The surface this nanobody covers on its target, a BrnT family toxin from Paraburkholderia, is a stretch of β-strands and adjoining loops, with a helix to one side. It presents aromatic and aliphatic side chains, acidic groups and exposed backbone.

Target: MYNKSNGIEFDPAKDQINRSKHGVSLALAESFEWDSALDALDDRYAYGEPRFIAYGLISDRVYCLVYTLRGETLRAISLRKANKREVNDYVEQAHYRDAE

Starting nanobody: EVQLVESGGGLVQPGGSLTLSCAASGSTLIFAAMAWYRQAPGKKRELVAGIKAPGYTKYMDSVKGRFTISRDNAKNSVYLQMNSLRAEDTAVYYCAARNGRGVEYDYWGQGTLVTVSS

Computed backbone of the complex, before any changes:
Amino acid sequence: MYNKSNGIEFDPAKDQINRSKHGVSLALAESFEWDSALDALDDRYAYGEPRFIAYGLISDRVYCLVYTLRGETLRAISLRKANKREVNDYVEQAHYRDAE
Amino acid sequence: EVQLVESGGGLVQPGGSLTLSCAASGSTLIFAAMAWYRQAPGKKRELVAGIKAPGYTKYMDSVKGRFTISRDNAKNSVYLQMNSLRAEDTAVYYCAARNGRGVEYDYWGQGTLVTVSS
């Protein structure tokens, strides 16, 4: 049985793994700020389904969200706080966007 | 090779409507983001609307409530429904797409002209 929150879904088993590995529930992805997110296709591996990686804010903190699409629904795969290098890259890229 | 081809531009009266379409070829991958830009003569190119793969959208202020961006990931296509058109909407409209996480778009179409005139 899948859990959904504000149009985001996830596998409960993956949520348990995510909480164990990263200390964060996948349900927190519902608070992800998409307007300022830096997202990309994740082509690091042949996944058999499209995967995406996004860096964005949850409560003024940068998170890394990996997700796929089930039809038009976002399915969260993993969610973690961004490391220092990723935060710095996110902030730098946000400056270029604001200058536009 | 990825190619973006716009269609649906034309001459329309103020208050009228048009639907722009953009089809991508040469890629089976779903783009992370797609967008419509426009450029009027003597003006710089500006973002009209953007859409991300999970369906999140943004619009420039002057088109909010009048224009709607949508995408069909199965067809690798993006659309712009333009309603309540005004003379200031006259421009060449460009489709853009990206896979990377930067703010810049990697692929651009040739453009389709929209003219709003009495």

All structures and binding effects described here are computed by a model, not measured at the bench. Residues are numbered sequentially along each chain, without an antibody numbering scheme. Each design makes substitutions in the incumbent, the best nanobody so far, and is compared with it.

Q: In CDR3, R101 lies against target L38, D39 and Y55 and forms a salt bridge with target D89. What does R101V do?

A: Predicted affinity is lower, and the model cannot place the variant reliably. Valine has no charge and is probably too short to cover the surface that arginine reaches.

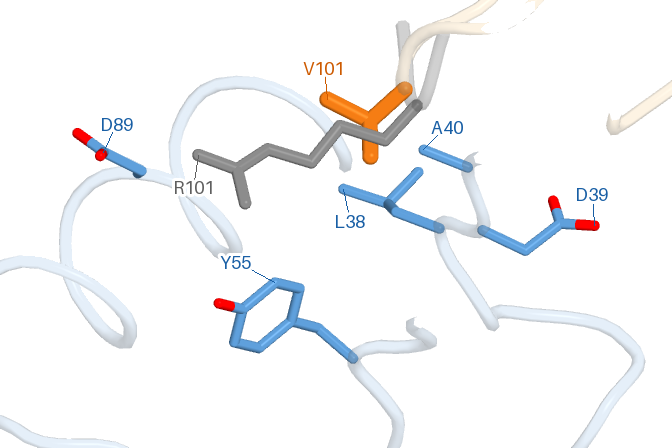
R101V beside target L38, D39, Y55 and D89, with the old side chain gray, the new one orange and target residues blue. Here and below, any dashes link polar atoms that lie close in one sampled model; the discussion ignores those that don't recur across predictions.

Q: P54, in CDR2, sits among target W34, Y67 and L74. How does P54V fare?

A: It is predicted to be tolerated, and the incumbent stays. Valine keeps target W34 and L74 but loses Y67. Nearby, binder K52 loses some contacts, and binder Y56 shifts its hydrogen bond from target W34 to D35. Another small nonpolar side chain apparently serves about as well.

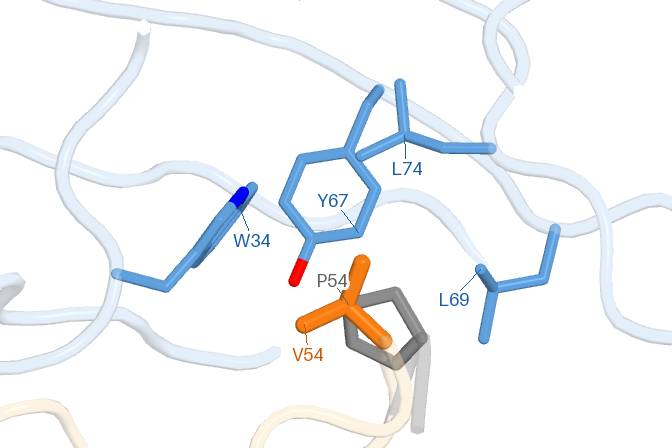
P54V with target W34, Y67, L69 and L74.

Q: G100, in CDR3, only grazes target A40 and D39. What happens with G100L?

A: Computed binding goes down sharply, with no dependable pose. A lightly contacting glycine need not have space beside it: leucine may crowd the target or distort the loop.

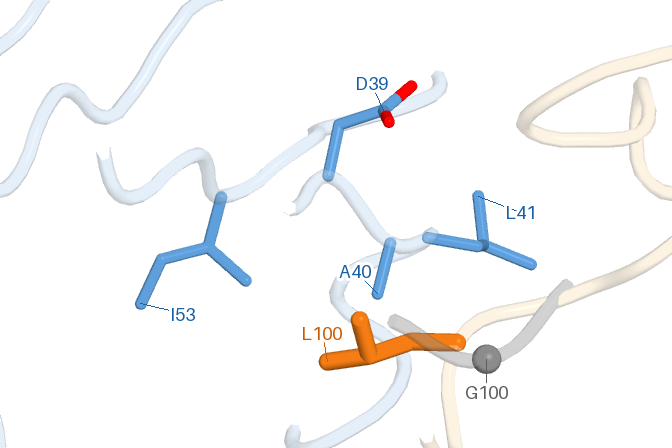
G100L overlaid on the incumbent's pose, near target D39, A40, L41 and I53.

Q: P54M puts a longer, flexible side chain where proline meets target W34, Y67 and L74. Does the ranking move?

A: Hardly, so proline stays. Methionine touches the same residues, while binder K52 and Y56 lose their hydrogen bonds to target W34 and Y56 gains contact with target D35. This patch seems to accept several nonpolar shapes.

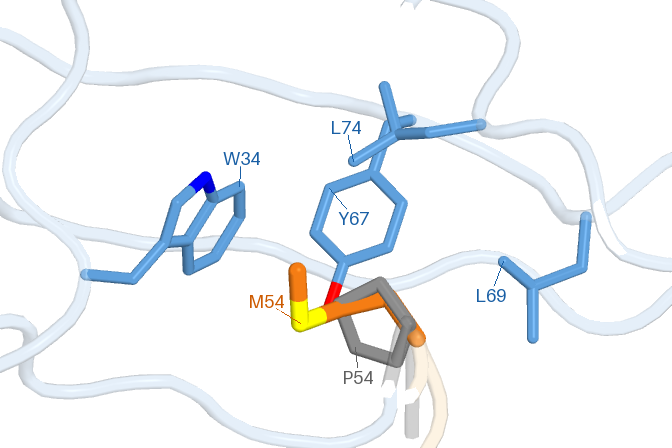
P54M with target W34, Y67, L69 and L74.

Q: A32, in CDR1, rests on target A40. What follows from A32W?

A: The design ranks far lower, and its placement is uncertain. The alanines probably mark a close approach between the proteins, with no room for an indole ring.

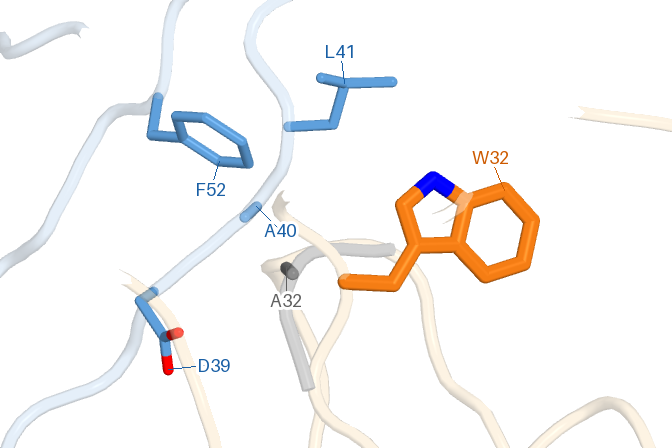
A32W overlaid on the incumbent's pose, near target D39, A40, L41 and F52.

Q: L29 in CDR1 touches target L41, and A53 in CDR2 touches target F52. How does L29Q+A53S compare?

A: Predicted affinity is higher, and this becomes the incumbent. Both new residues keep those contacts, and S53 adds a hydrogen bond to target Y67, while binder Y56 loses its bond to target W34. A small hydroxyl reaching a tyrosine is a plausible source of the gain, but neither substitution is tested alone, so neither can take the credit.

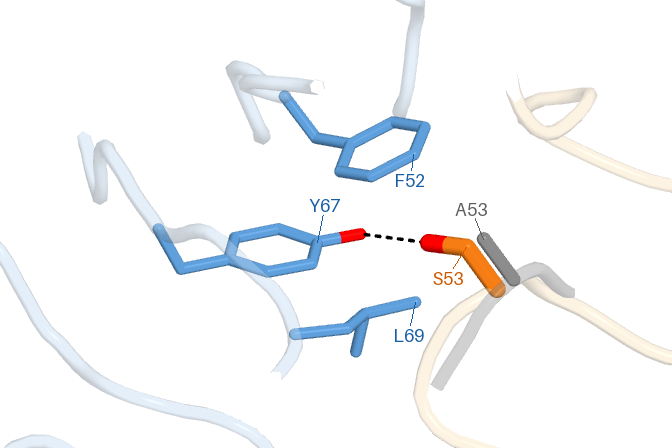
A53S with target F52, Y67 and L69.

Q: Y56, in CDR2, now lies against target W34 and D35 and hydrogen-bonds to D35. What does Y56R bring?

A: A large decrease in predicted affinity, with no trustworthy pose. Although arginine could in principle pair with the aspartate, it probably cannot reproduce the fit of tyrosine's ring against the tryptophan.

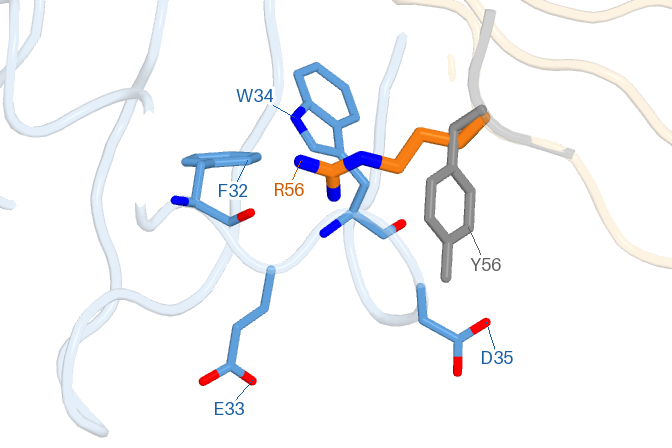
Y56R overlaid on the incumbent's pose, near target F32, E33, W34 and D35.

Q: G100N places a polar side chain where glycine skims target D39 and A40. What is the effect?

A: It is predicted to be severely damaging. Asparagine still makes only glancing contact there. Elsewhere, binder K52 reaches target Y2, and binder Y56 reaches target K4 and hydrogen-bonds to W34. These contacts do not explain the loss; the loop may need a backbone conformation that glycine adopts most easily.

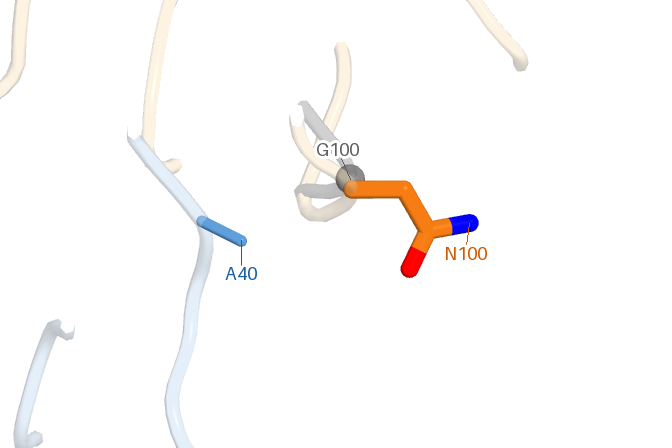
G100N beside target A40.

Q: In the incumbent, A32 touches target F52 as well as A40. How does A32Y do?

A: Computed binding drops steeply, and the model settles on no clear arrangement. Like tryptophan, tyrosine is probably too bulky for this gap.

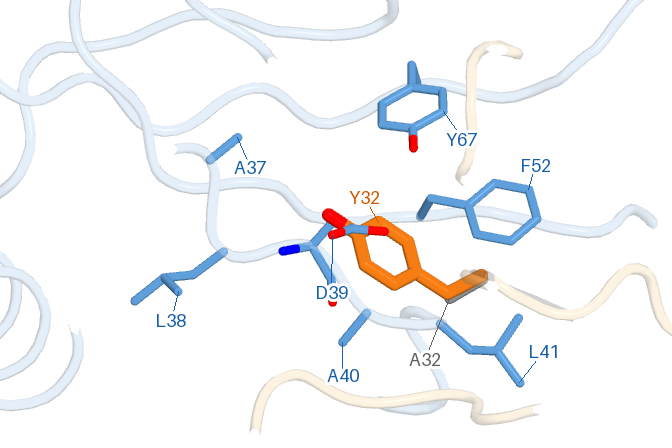
A32Y overlaid on the incumbent's pose, near target residues including A40, L41, F52 and Y67.

Q: R98, in CDR3, forms a salt bridge with target D39 and hydrogen-bonds to its backbone. Where does R98N rank?

A: Far lower, without a reliable pose. Asparagine can donate hydrogen bonds, but it is neutral and likely too short to engage the aspartate as arginine does.

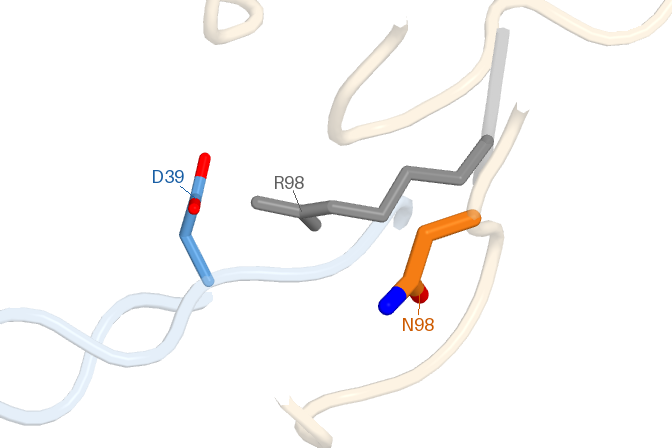
R98N beside target D39.

Q: Next along the loop, N99 leans on target L41, and their backbones share a hydrogen bond. What does N99S do?

A: Predicted affinity decreases greatly, and the binding geometry becomes uncertain. Serine has the same backbone groups, so the asparagine side chain may matter for packing or for holding the loop in shape.

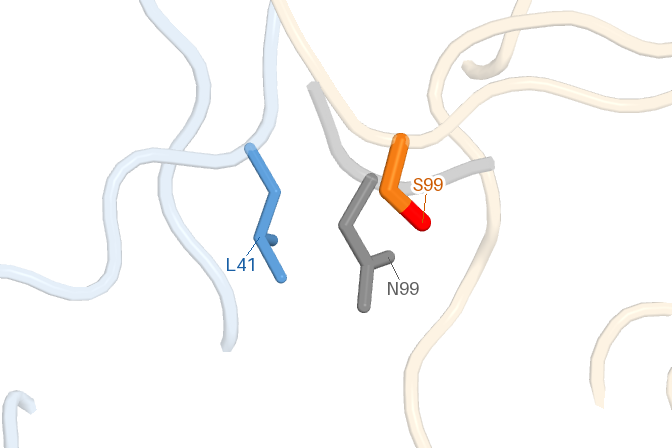
N99S beside target L41.

Q: In the current incumbent, R101 keeps steady contact only with target L38. What comes of R101F?

A: Computed binding goes up, and F101 is carried forward. The ring lies against target L38, D39, A40, I53 and Y55. This largely nonpolar patch seems to suit a broad aromatic face better than a flexible, charged chain. The earlier valine result suggests that hydrophobicity without reach is not enough.

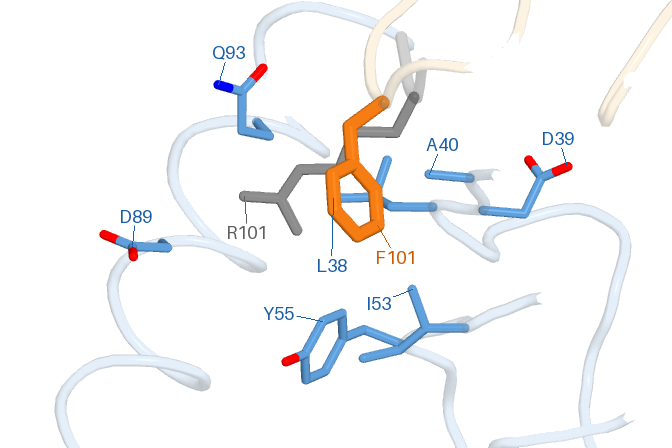
R101F among target residues including L38, D39, A40, I53 and Y55.

Q: T57, in CDR2, has no consistent contact with the target. How does T57N fare?

A: It ranks far lower. Asparagine makes no steady contact either, so the interface offers no explanation. The β-branched threonine may support the conformation of CDR2.

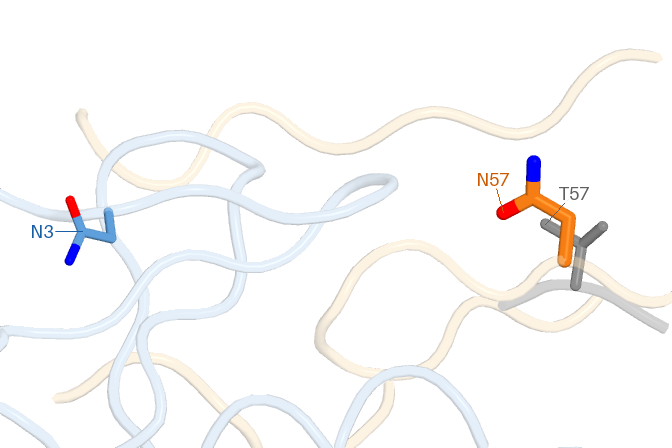
T57N with target N3.

Q: G55, in the same loop, just brushes target N3. What happens with G55R?

A: Predicted affinity is much lower. Arginine reaches target E72, but binder S53 loses its contact with target F52 and its hydrogen bond to Y67, and binder P54 also parts from that tyrosine. Replacing glycine probably reshapes the turn and displaces its neighbours.

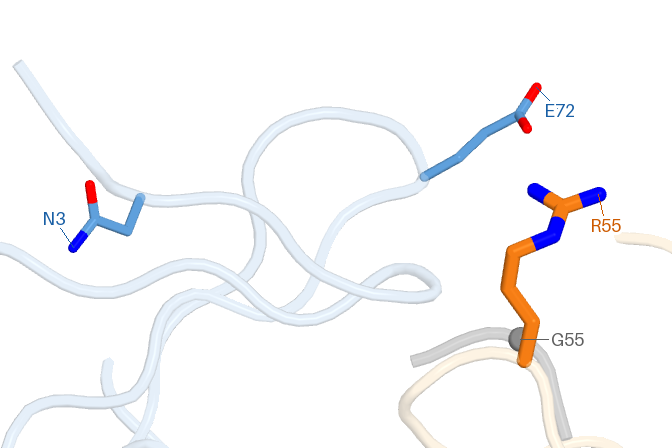
G55R with target N3 and E72.

Q: Y59, further along CDR2, makes no lasting target contact. What is the effect of Y59N?

A: Computed binding is essentially unchanged, and the incumbent is kept. Asparagine also stays clear of the target, suggesting that this side chain contributes little to the interface.

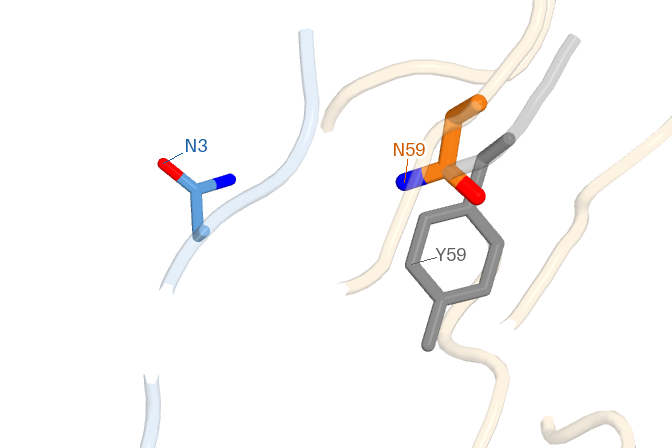
Y59N with target N3.

Q: F101 covers the patch around target L38, I53 and Y55, while binder G102 has no steady partner. How does F101R+G102S compare?

A: The pair is predicted to be damaging. Arginine touches target L38 and Y55 and forms a salt bridge with D89, but gives up D39, A40 and I53; serine finds no partner. Lost ring packing would agree with the R101F result, though G102S may also contribute.

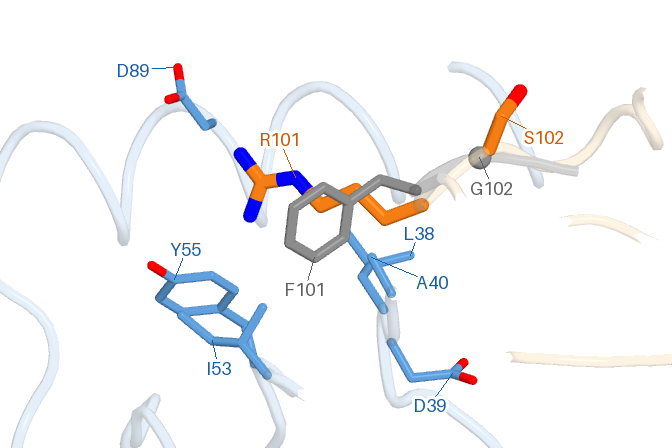
F101R+G102S with target L38, D39, A40, I53, Y55 and D89.

Q: Binder G100 still skirts target D39 and A40, now with F101 as its neighbour. What does G100L do in this setting?

A: Once again it ranks far lower and cannot be placed with confidence. The preference for glycine survives the change next door, which points to a constraint of space or backbone shape at this position itself.

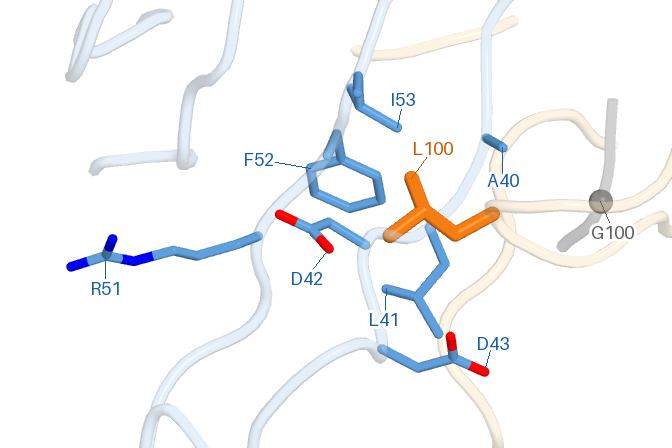
G100L overlaid on the incumbent's pose, near target residues including A40, L41, F52 and I53.

Q: V103, in CDR3, touches R97 on the target's helix. What follows from V103P?

A: It is predicted to be advantageous and becomes the incumbent. Proline keeps that contact, and the backbones of binder F101 and G102 gain hydrogen bonds to target R97. Proline's restricted geometry may hold the loop so that its carbonyls face the arginine.

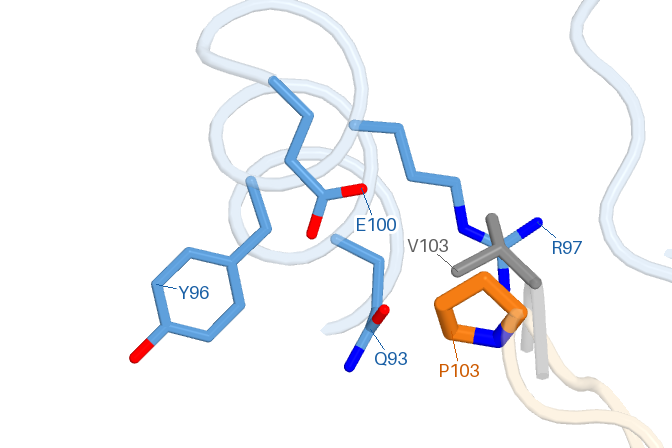
V103P with target Q93, Y96, R97 and E100.

Q: K58, in CDR2, makes only marginal contact with target D35. Where does K58R rank?

A: About level with the incumbent, so lysine stays. Arginine has no steady target contact, although binder I30 picks up target L69. Exchanging positive side chains at this edge appears to matter little.

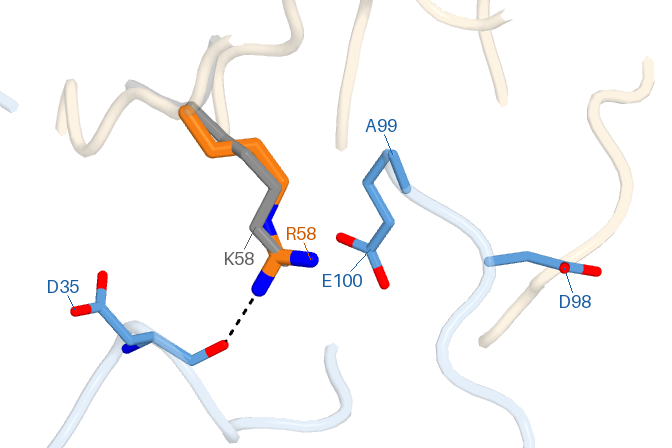
K58R with target D35, D98, A99 and E100.

The best design overall carries L29Q+A53S+R101F+V103P. It ranks far higher than the starting nanobody, and its interface is predicted with confidence.

Its sequence: EVQLVESGGGLVQPGGSLTLSCAASGSTQIFAAMAWYRQAPGKKRELVAGIKSPGYTKYMDSVKGRFTISRDNAKNSVYLQMNSLRAEDTAVYYCAARNGFGPEYDYWGQGTLVTVSS

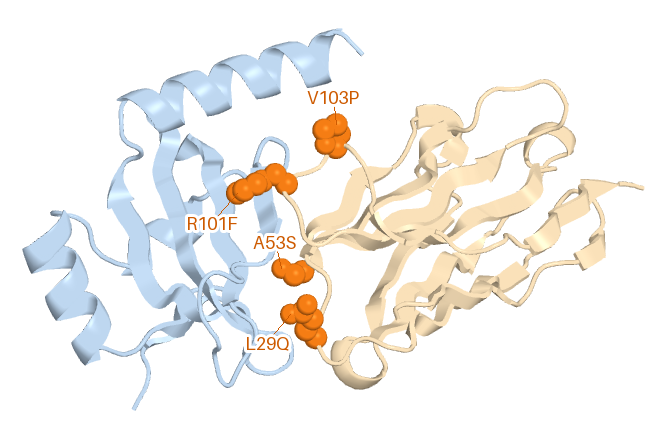
The whole final complex, with the target pale blue, the binder pale orange and the side chains that differ from the start as orange spheres.

Against this target, the predictions favor a binder that combines polar anchors with well-fitted packing. Binder K52 and R98 supply long, positive side chains for target D39 and nearby backbone, while binder N99 pairs with the backbone of target L41. Aromatic rings are favored at binder position 101, over target L38, I53 and Y55, and at binder position 56, against target W34 and D35.

Around target F52 and Y67, the favored binder has nonpolar I30, small residues at 32 and 53, and a nonpolar residue at 54, where proline, valine and methionine rank alike. Binder S53, which bonds to target Y67, and Q29, which touches target L41, are supported only as a pair. Proline at binder position 103 appears to present the CDR3 backbone to target R97.

In the binder, the predictions argue against bulky rings at 32, arginine at 56, valine at 101, shortening R98 or N99, and replacing G55, T57 or G100. Those glycines and that threonine scarcely meet the target, if at all, but probably shape the loops that do.